The target is a Sce7726 family protein from an unclassified Selenomonas, possibly a single domain of it: MKIYDSDIRKILYRGFYQRKDFIKTPTIVVDEMDICAGRSRIDIAVINGKMHGYEIKSKQDNLERLPRQVEDYNKIFDTMTLVVFENHLDKIYELIPSWWTVKSVKEKNSKIVITTIRKGQINKNIDVDSLILLLWRDEMINALMMYTDIRKGYKSKTRKQLGELLTAHISHDQIPLIVREQLKVREPWKSVAIQQQDGDCKRMLPN

The starting binder is a 79-residue miniprotein: MKKKKHYDHNGKEVTEVYKDKLKSNGKEFDARIFKQSKTTYLAMLRLGNVILLYRFTGVKDLEEALKELEELIEKIAKR

Computed backbone of the complex, before any changes:
Amino acid sequence: MKIYDSDIRKILYRGFYQRKDFIKTPTIVVDEMDICAGRSRIDIAVINGKMHGYEIKSKQDNLERLPRQVEDYNKIFDTMTLVVFENHLDKIYELIPSWWTVKSVKEKNSKIVITTIRKGQINKNIDVDSLILLLWRDEMINALMMYTDIRKGYKSKTRKQLGELLTAHISHDQIPLIVREQLKVREPWKSVAIQQQDGDCKRMLPN
Amino acid sequence: MKKKKHYDHNGKEVTEVYKDKLKSNGKEFDARIFKQSKTTYLAMLRLGNVILLYRFTGVKDLEEALKELEELIEKIAKR
């Protein structure tokens, strides 16, 4: 029997609207968000005073992409939760770091039951170079104008080069705050379209 | 009248096709639906401080997307 990913997501979403730490502060829940220039795509990202990632491995999924996903998600998210169907539990412990939360999914009487097996910790190894690349070109330019003395030369630079300027001139403690604030104001999706330039790291966007 | 372009969080163009307030279980959600393709719609669902950007795949039209959105709202608003 095939269990639909959407049923797991709906249970998670209901929980997000009930969590006191989410409802007390501006919180954006984003379905299927690209990470590391499109190299990986997180199933659910929650953005408020932290970056929270949720990866779902349903019963029929294989785990072949998980090592790459772990590498990429560890660069970005303050917390990670693997929501995994019980048939995969034996295999995941060698594939994910100990700081990830693990939730087990099972089907019981035609209902989906999700149980926390292990509670994780806060990530201490955020890669600010990867994090800044979540921003669109216009957002990077705005951040340069707001937080640095740099006032010209933007037109000739790629997104990668703009990101390097940001991480070189803004303290690493400030980068996560800037990124989260920009991602939260993208609602209601009024931002200018992302433009991809030749030479950018990773293929993030189709034409 | 000129329409403003909208984009999802991954930079893909979408078109707003629905905007209304929807109630369930005494809670009032601000709801917007955007068409991305023939079979993919995105919903923006605000209740208080929480905004959900939810993706519907395999739906044929706005009517199906709205039906799924209403079912989602009922599930979220349930105690």

The site centers on a target strand running from Thr27 to Asp31, which pairs with the binder's fourth strand through backbone hydrogen bonds. On one side, a target helix presents Lys10, Tyr13, Arg14 and Tyr17, with Phe22 and Ile23 nearby. On the other lies a target loop containing Pro188 and Trp189. Every structure here, like every gain, loss or lack of change in affinity, is a computational estimate rather than a measurement.

The first variant, I51L/K75E, is predicted to stabilize the complex. Leu51 keeps the backbone bonds that Ile51 makes to target Thr27 and Val29. On the binder's helix, Glu75 still rests against target Lys10 and adds a salt bridge to Arg14. An acid plausibly suits this basic patch better than lysine does, although the two changes are not tested separately. Both are carried forward in the best design so far.

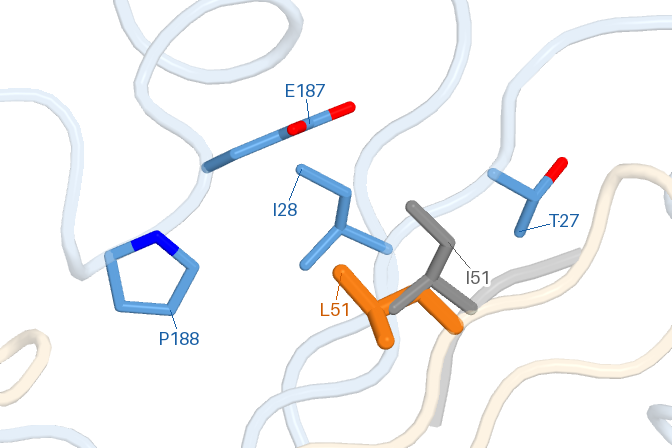
I51L near target Thr27, Ile28, Glu187 and Pro188, with the old side chain gray, the new one orange and target residues blue. The close-ups each come from a single predicted structure, whose polar contacts are dashed; only those that persist from model to model count as bonds in the text.

With V50E/L51V, predicted affinity falls sharply. Binder Val50 sits against target Tyr17, Phe22 and Ile23, whereas Glu50 retains only Tyr17. Val51 preserves the strand pairing and touches target Ile28, so the likelier problem is a charge placed in a hydrophobic patch, where it cannot easily stay hydrated.

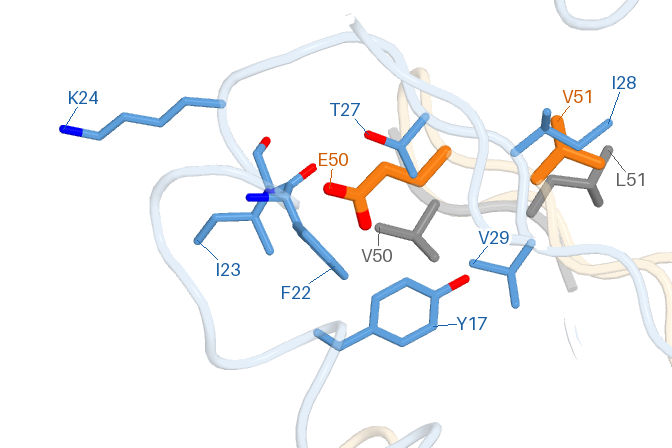
V50E/L51V with target Tyr17, Phe22, Ile23 and the Thr27 to Val29 strand.

R32I/I76W is predicted to be deleterious. Binder position 32 only grazes the target with either side chain. Trp76 meets target Tyr13 and Tyr17 as Ile76 does, but binder Phe29 and Leu45 lose hold of Tyr17, and Val50 leaves Phe22. The large indole may be disturbing the surrounding packing.

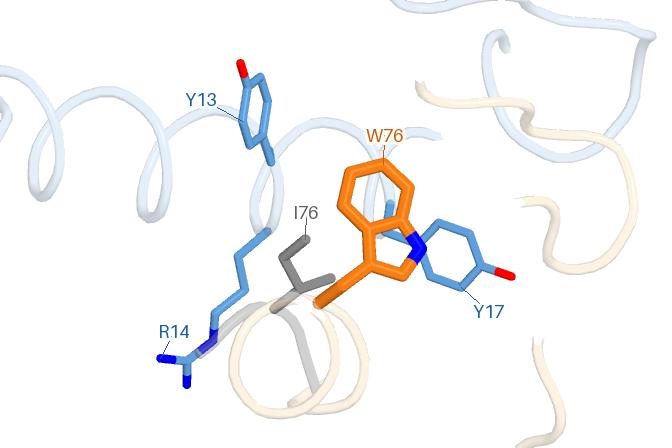
I76W beside target Tyr13, Arg14 and Tyr17.

G11P/L45Y is predicted to destabilize the complex severely, and no reliable binding arrangement emerges. Before the changes, binder Gly11 brushes target Trp136 and the backbone of Leu45 hydrogen-bonds to Tyr17. Proline could restrict the loop, or tyrosine could crowd the third strand, but without a trustworthy structure both ideas are guesses.

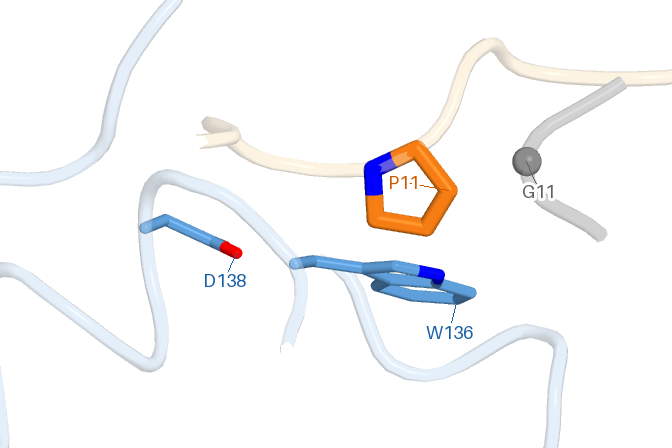
G11P near target Trp136 and Asp138, with the variant overlaid on the earlier design's pose.

For F34D/E75R, predicted affinity is far lower, and the binder's placement is again uncertain. Aspartate replaces a ring that lies against target Trp189, while arginine replaces the acidic partner of target Arg14. Lost hydrophobic contact and charge repulsion could each contribute.

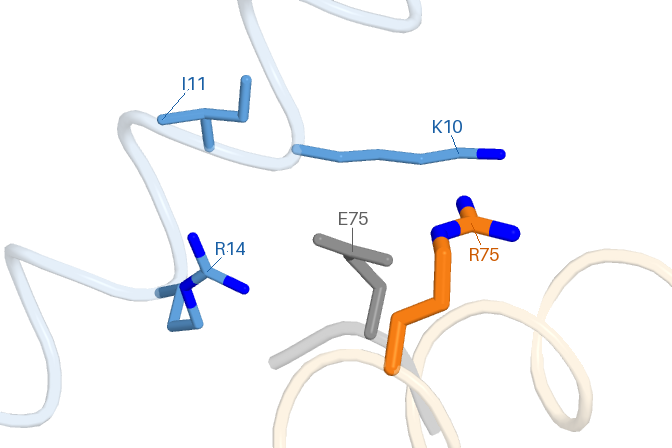
E75R near target Lys10, Ile11 and Arg14, with the variant overlaid on the earlier design's pose.

H9Q/R32A is predicted to be neutral. Like His9, the binder's Gln9 touches target Val30, and it adds hydrogen bonds to the backbone of Asp31 and Glu32. Ala32 remains peripheral. New hydrogen bonds need not bring a gain, since polar groups give up bonds to water to form them.

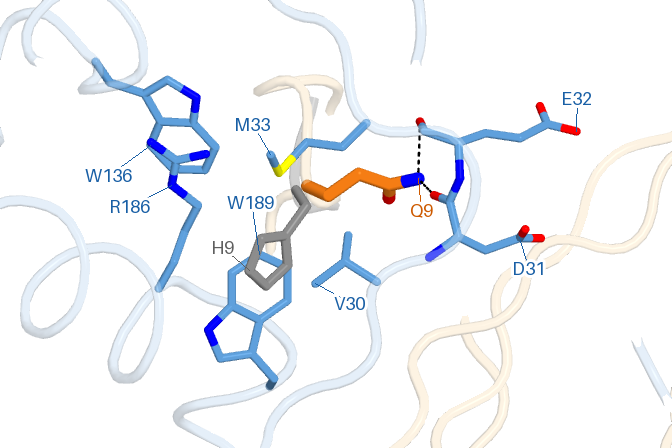
H9Q among target Val30, Asp31, Glu32, Met33 and Arg186.

E75D/I76L leaves predicted affinity about where it was. The shorter Asp75 loses contact with target Lys10 but keeps the salt bridge to Arg14, and Leu76 takes over the packing against Tyr13 and Tyr17. Preserving charge at one position and aliphatic character at the other appears sufficient.

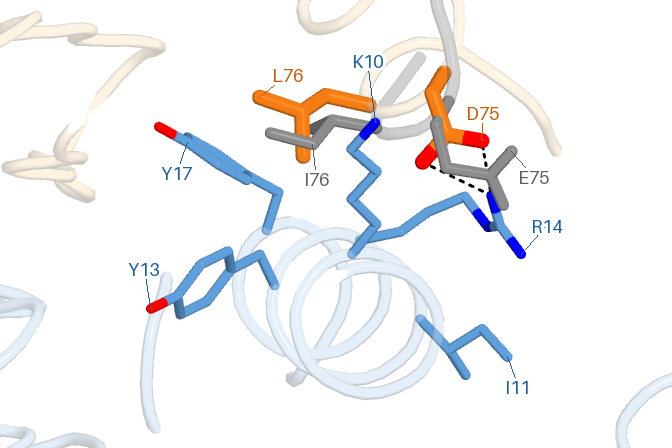
E75D/I76L facing target Lys10, Tyr13, Arg14 and Tyr17.

Predicted affinity also holds steady with H6F/M44L. Binder His6 only skims target Trp189, while Phe6 lies against both it and Pro188. Leu44 likewise adds Pro188 to the Trp189 contact made by methionine. Binder Leu53 meanwhile loses target Ile28, so packing may be redistributed more than improved.

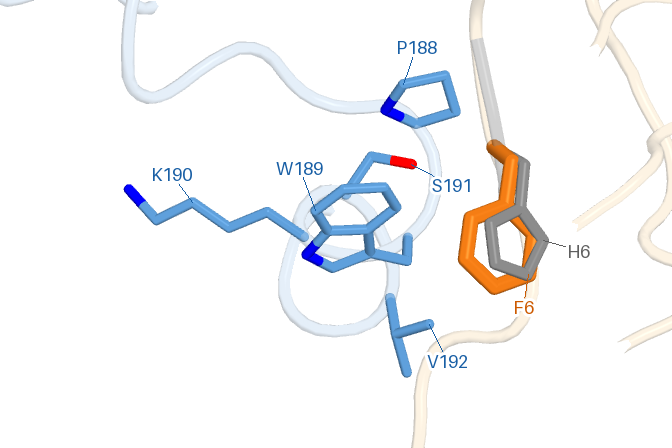
H6F beside the target loop from Pro188 to Val192.

K5L/R32Q has a neutral predicted effect. Binder Lys5 and Arg32 have only glancing contacts, with target Ser191 and Trp189 respectively, and neither replacement touches the target consistently. There seems to be little at these positions to lose.

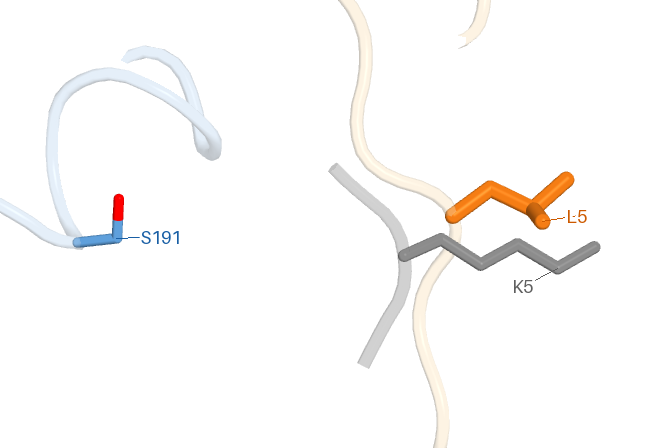
K5L near target Ser191.

Predicted affinity falls with R32E/L52I. Glu32 on the binder makes no lasting target contact, and Ile52 meets the same target residues as Leu52: Tyr13, Tyr17 and Val29. The contacts do not explain the drop, which could reflect isoleucine's different branching or the charge reversal.

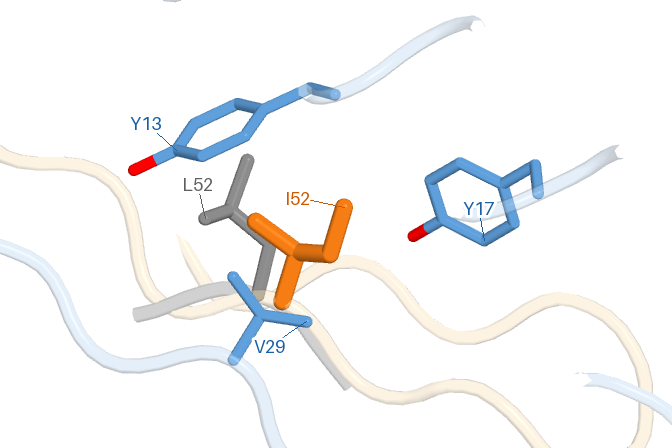
L52I against target Tyr13, Tyr17 and Val29.

L52M/E75R is predicted to destabilize the complex. Met52 keeps target Tyr13 and Val29 but loses Tyr17, as do binder Phe29 and Leu45. Arg75 lies against target Lys10 and Arg14, putting a positive charge where there was a salt bridge. Both variants containing Arg75 fare poorly, consistent with repulsion from this patch.

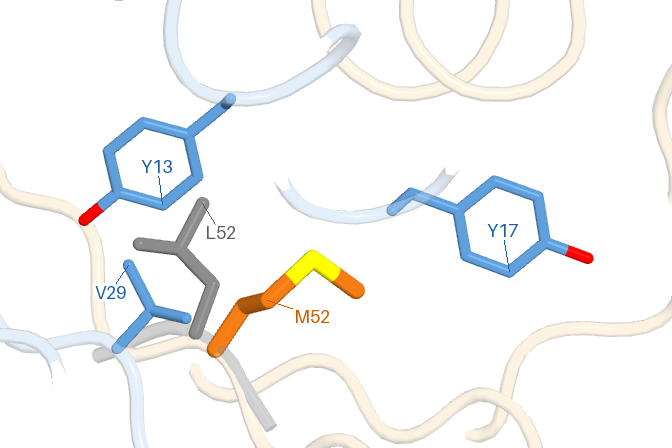
L52M with target Tyr13, Tyr17 and Val29.

L53I/E75D makes no appreciable difference to predicted affinity. Ile53 gives up target Ile28 but retains Val30, Trp189 and the backbone bonds to Val29 and Asp31. Asp75 again pairs with target Arg14, supporting the idea that either acid serves.

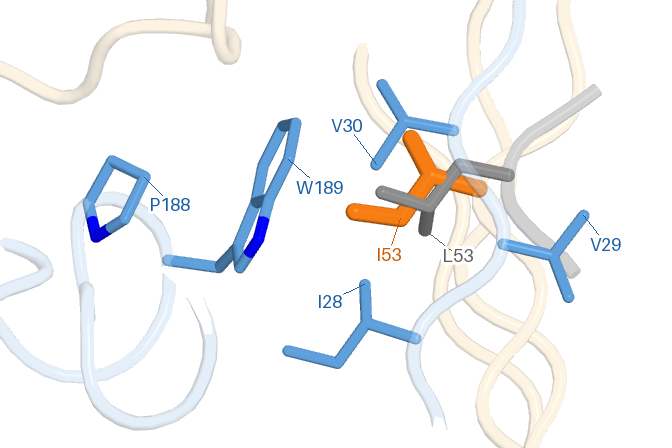
L53I between the target's Ile28 to Val30 strand and its Pro188 and Trp189.

With L52W/K78E, predicted affinity is lower. Glu78 turns a like-charge encounter with target Arg14 into a salt bridge, though the backbone bond from Lys78 to target Gln18 disappears. Trp52 keeps leucine's partners, but binder Phe29 and Leu45 lose target Tyr17, and Asn49 no longer rests on Ile23. Crowding by tryptophan may outweigh the improved charge pairing.

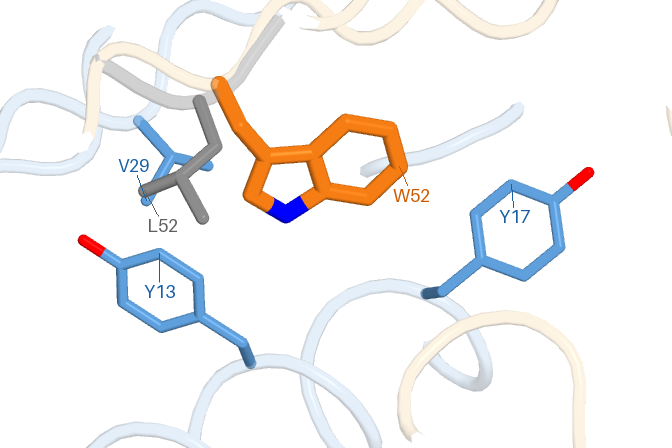
L52W beside target Tyr13, Tyr17 and Val29.

L52M/I76L is predicted to be neutral. Both new side chains contact target Tyr13 and Tyr17, and Met52 also keeps Val29. Methionine can therefore be accommodated, which points toward Arg75 as the main liability in L52M/E75R, although the two variants also differ at position 76.

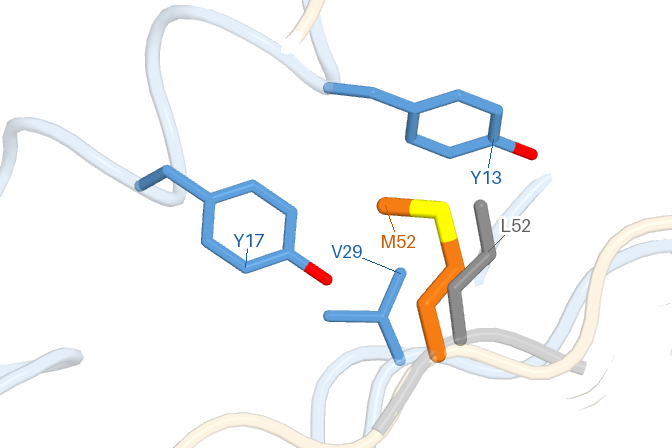
L52M alongside target Tyr13, Tyr17 and Val29.

For Y7R/F29V, predicted affinity is essentially unchanged. Binder Tyr7 has only light contacts in the best design so far, whereas Arg7 lies against target Trp136, forms a salt bridge with Asp138 and makes a backbone bond to Pro188. The smaller Val29 loses the contact that binder Phe29 has with target Tyr17. A gain and a loss may cancel, or neither may matter much.

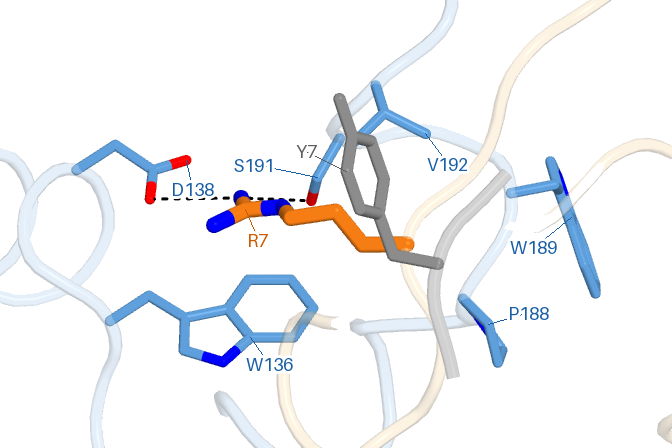
Y7R near target Trp136, Asp138, Pro188 and Trp189.

H6K/L53Y is predicted to be beneficial. Lys6 settles against target Trp189, which His6 only skims. Tyr53 keeps the strand pairing and the contacts with target Ile28 and Val30, while trading Trp189 for Pro188. Binder Tyr7 also gains a backbone bond to Pro188. Aromatic rings pack well on proline, and lysine's long chain suits a tryptophan face, so either change or both may help secure this loop. The pair joins I51L/K75E in the best design so far.

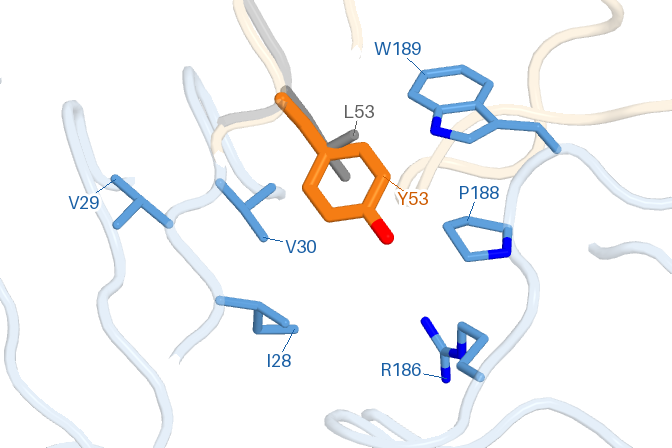
L53Y among target Ile28, Val29, Val30, Pro188 and Trp189.

K2E/V50I has little effect on predicted affinity and is not kept. Binder position 2 stays clear of the target, and Ile50 covers target Tyr17, Phe22 and Ile23 as valine does, reinforcing the case for a hydrophobic residue here. Binder Phe29 and Leu45 lose Tyr17 without an evident penalty, so those losses alone probably do not explain the earlier declines.

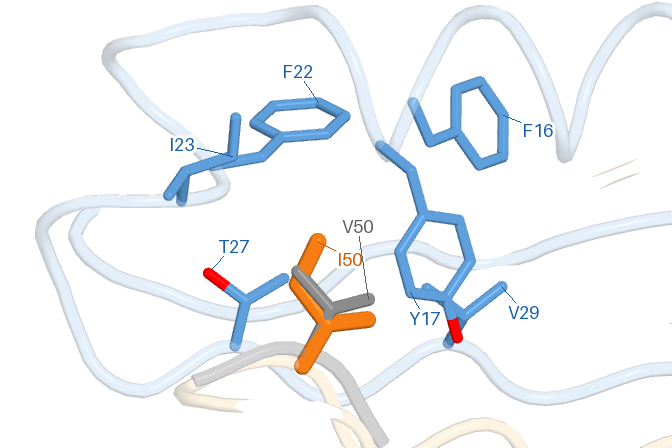
V50I beside target Phe16, Tyr17, Phe22 and Ile23.

The best design overall carries H6K/I51L/L53Y/K75E, with a confidently modelled interface and much higher predicted affinity than the starting binder: MKKKKKYDHNGKEVTEVYKDKLKSNGKEFDARIFKQSKTTYLAMLRLGNVLLYYRFTGVKDLEEALKELEELIEEIAKR

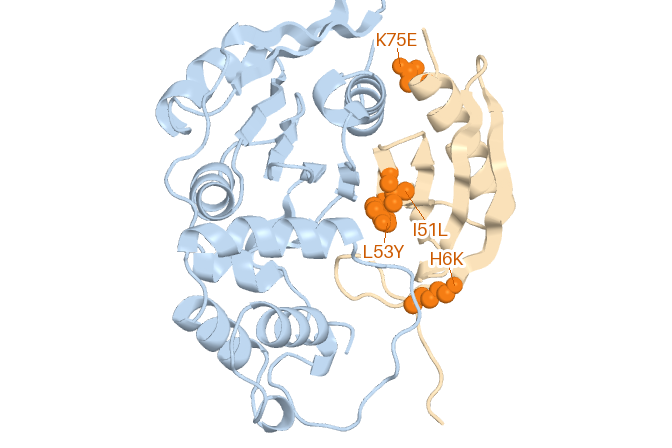
The whole final complex, with the target pale blue, the binder pale orange and side chains that differ from the start as orange spheres.

Against this target, the predictions favor a binder whose residues 49 to 55 pair with the Thr27 to Asp31 strand, flanked by hydrophobic packing on both sides. Toward the target's Tyr13, Tyr17, Phe22 and Ile23, they favor moderately sized nonpolar side chains: valine or isoleucine at binder position 50, leucine or methionine at 52, and isoleucine or leucine at 76. Binder position 75 is best acidic, facing target Arg14. Toward the target's Pro188 and Trp189, the preferred combination is Tyr53 with Lys6, keeping Leu51 on the paired strand and Phe34 against the tryptophan.

The predictions discourage a charge at binder position 50, arginine at 75 and tryptophan at 52 or 76, and they give reason for caution with Pro11, Tyr45, Asp34 and the Glu32/Ile52 pair. Because every variant combines two changes, these preferences remain inferences, best supported where several variants agree.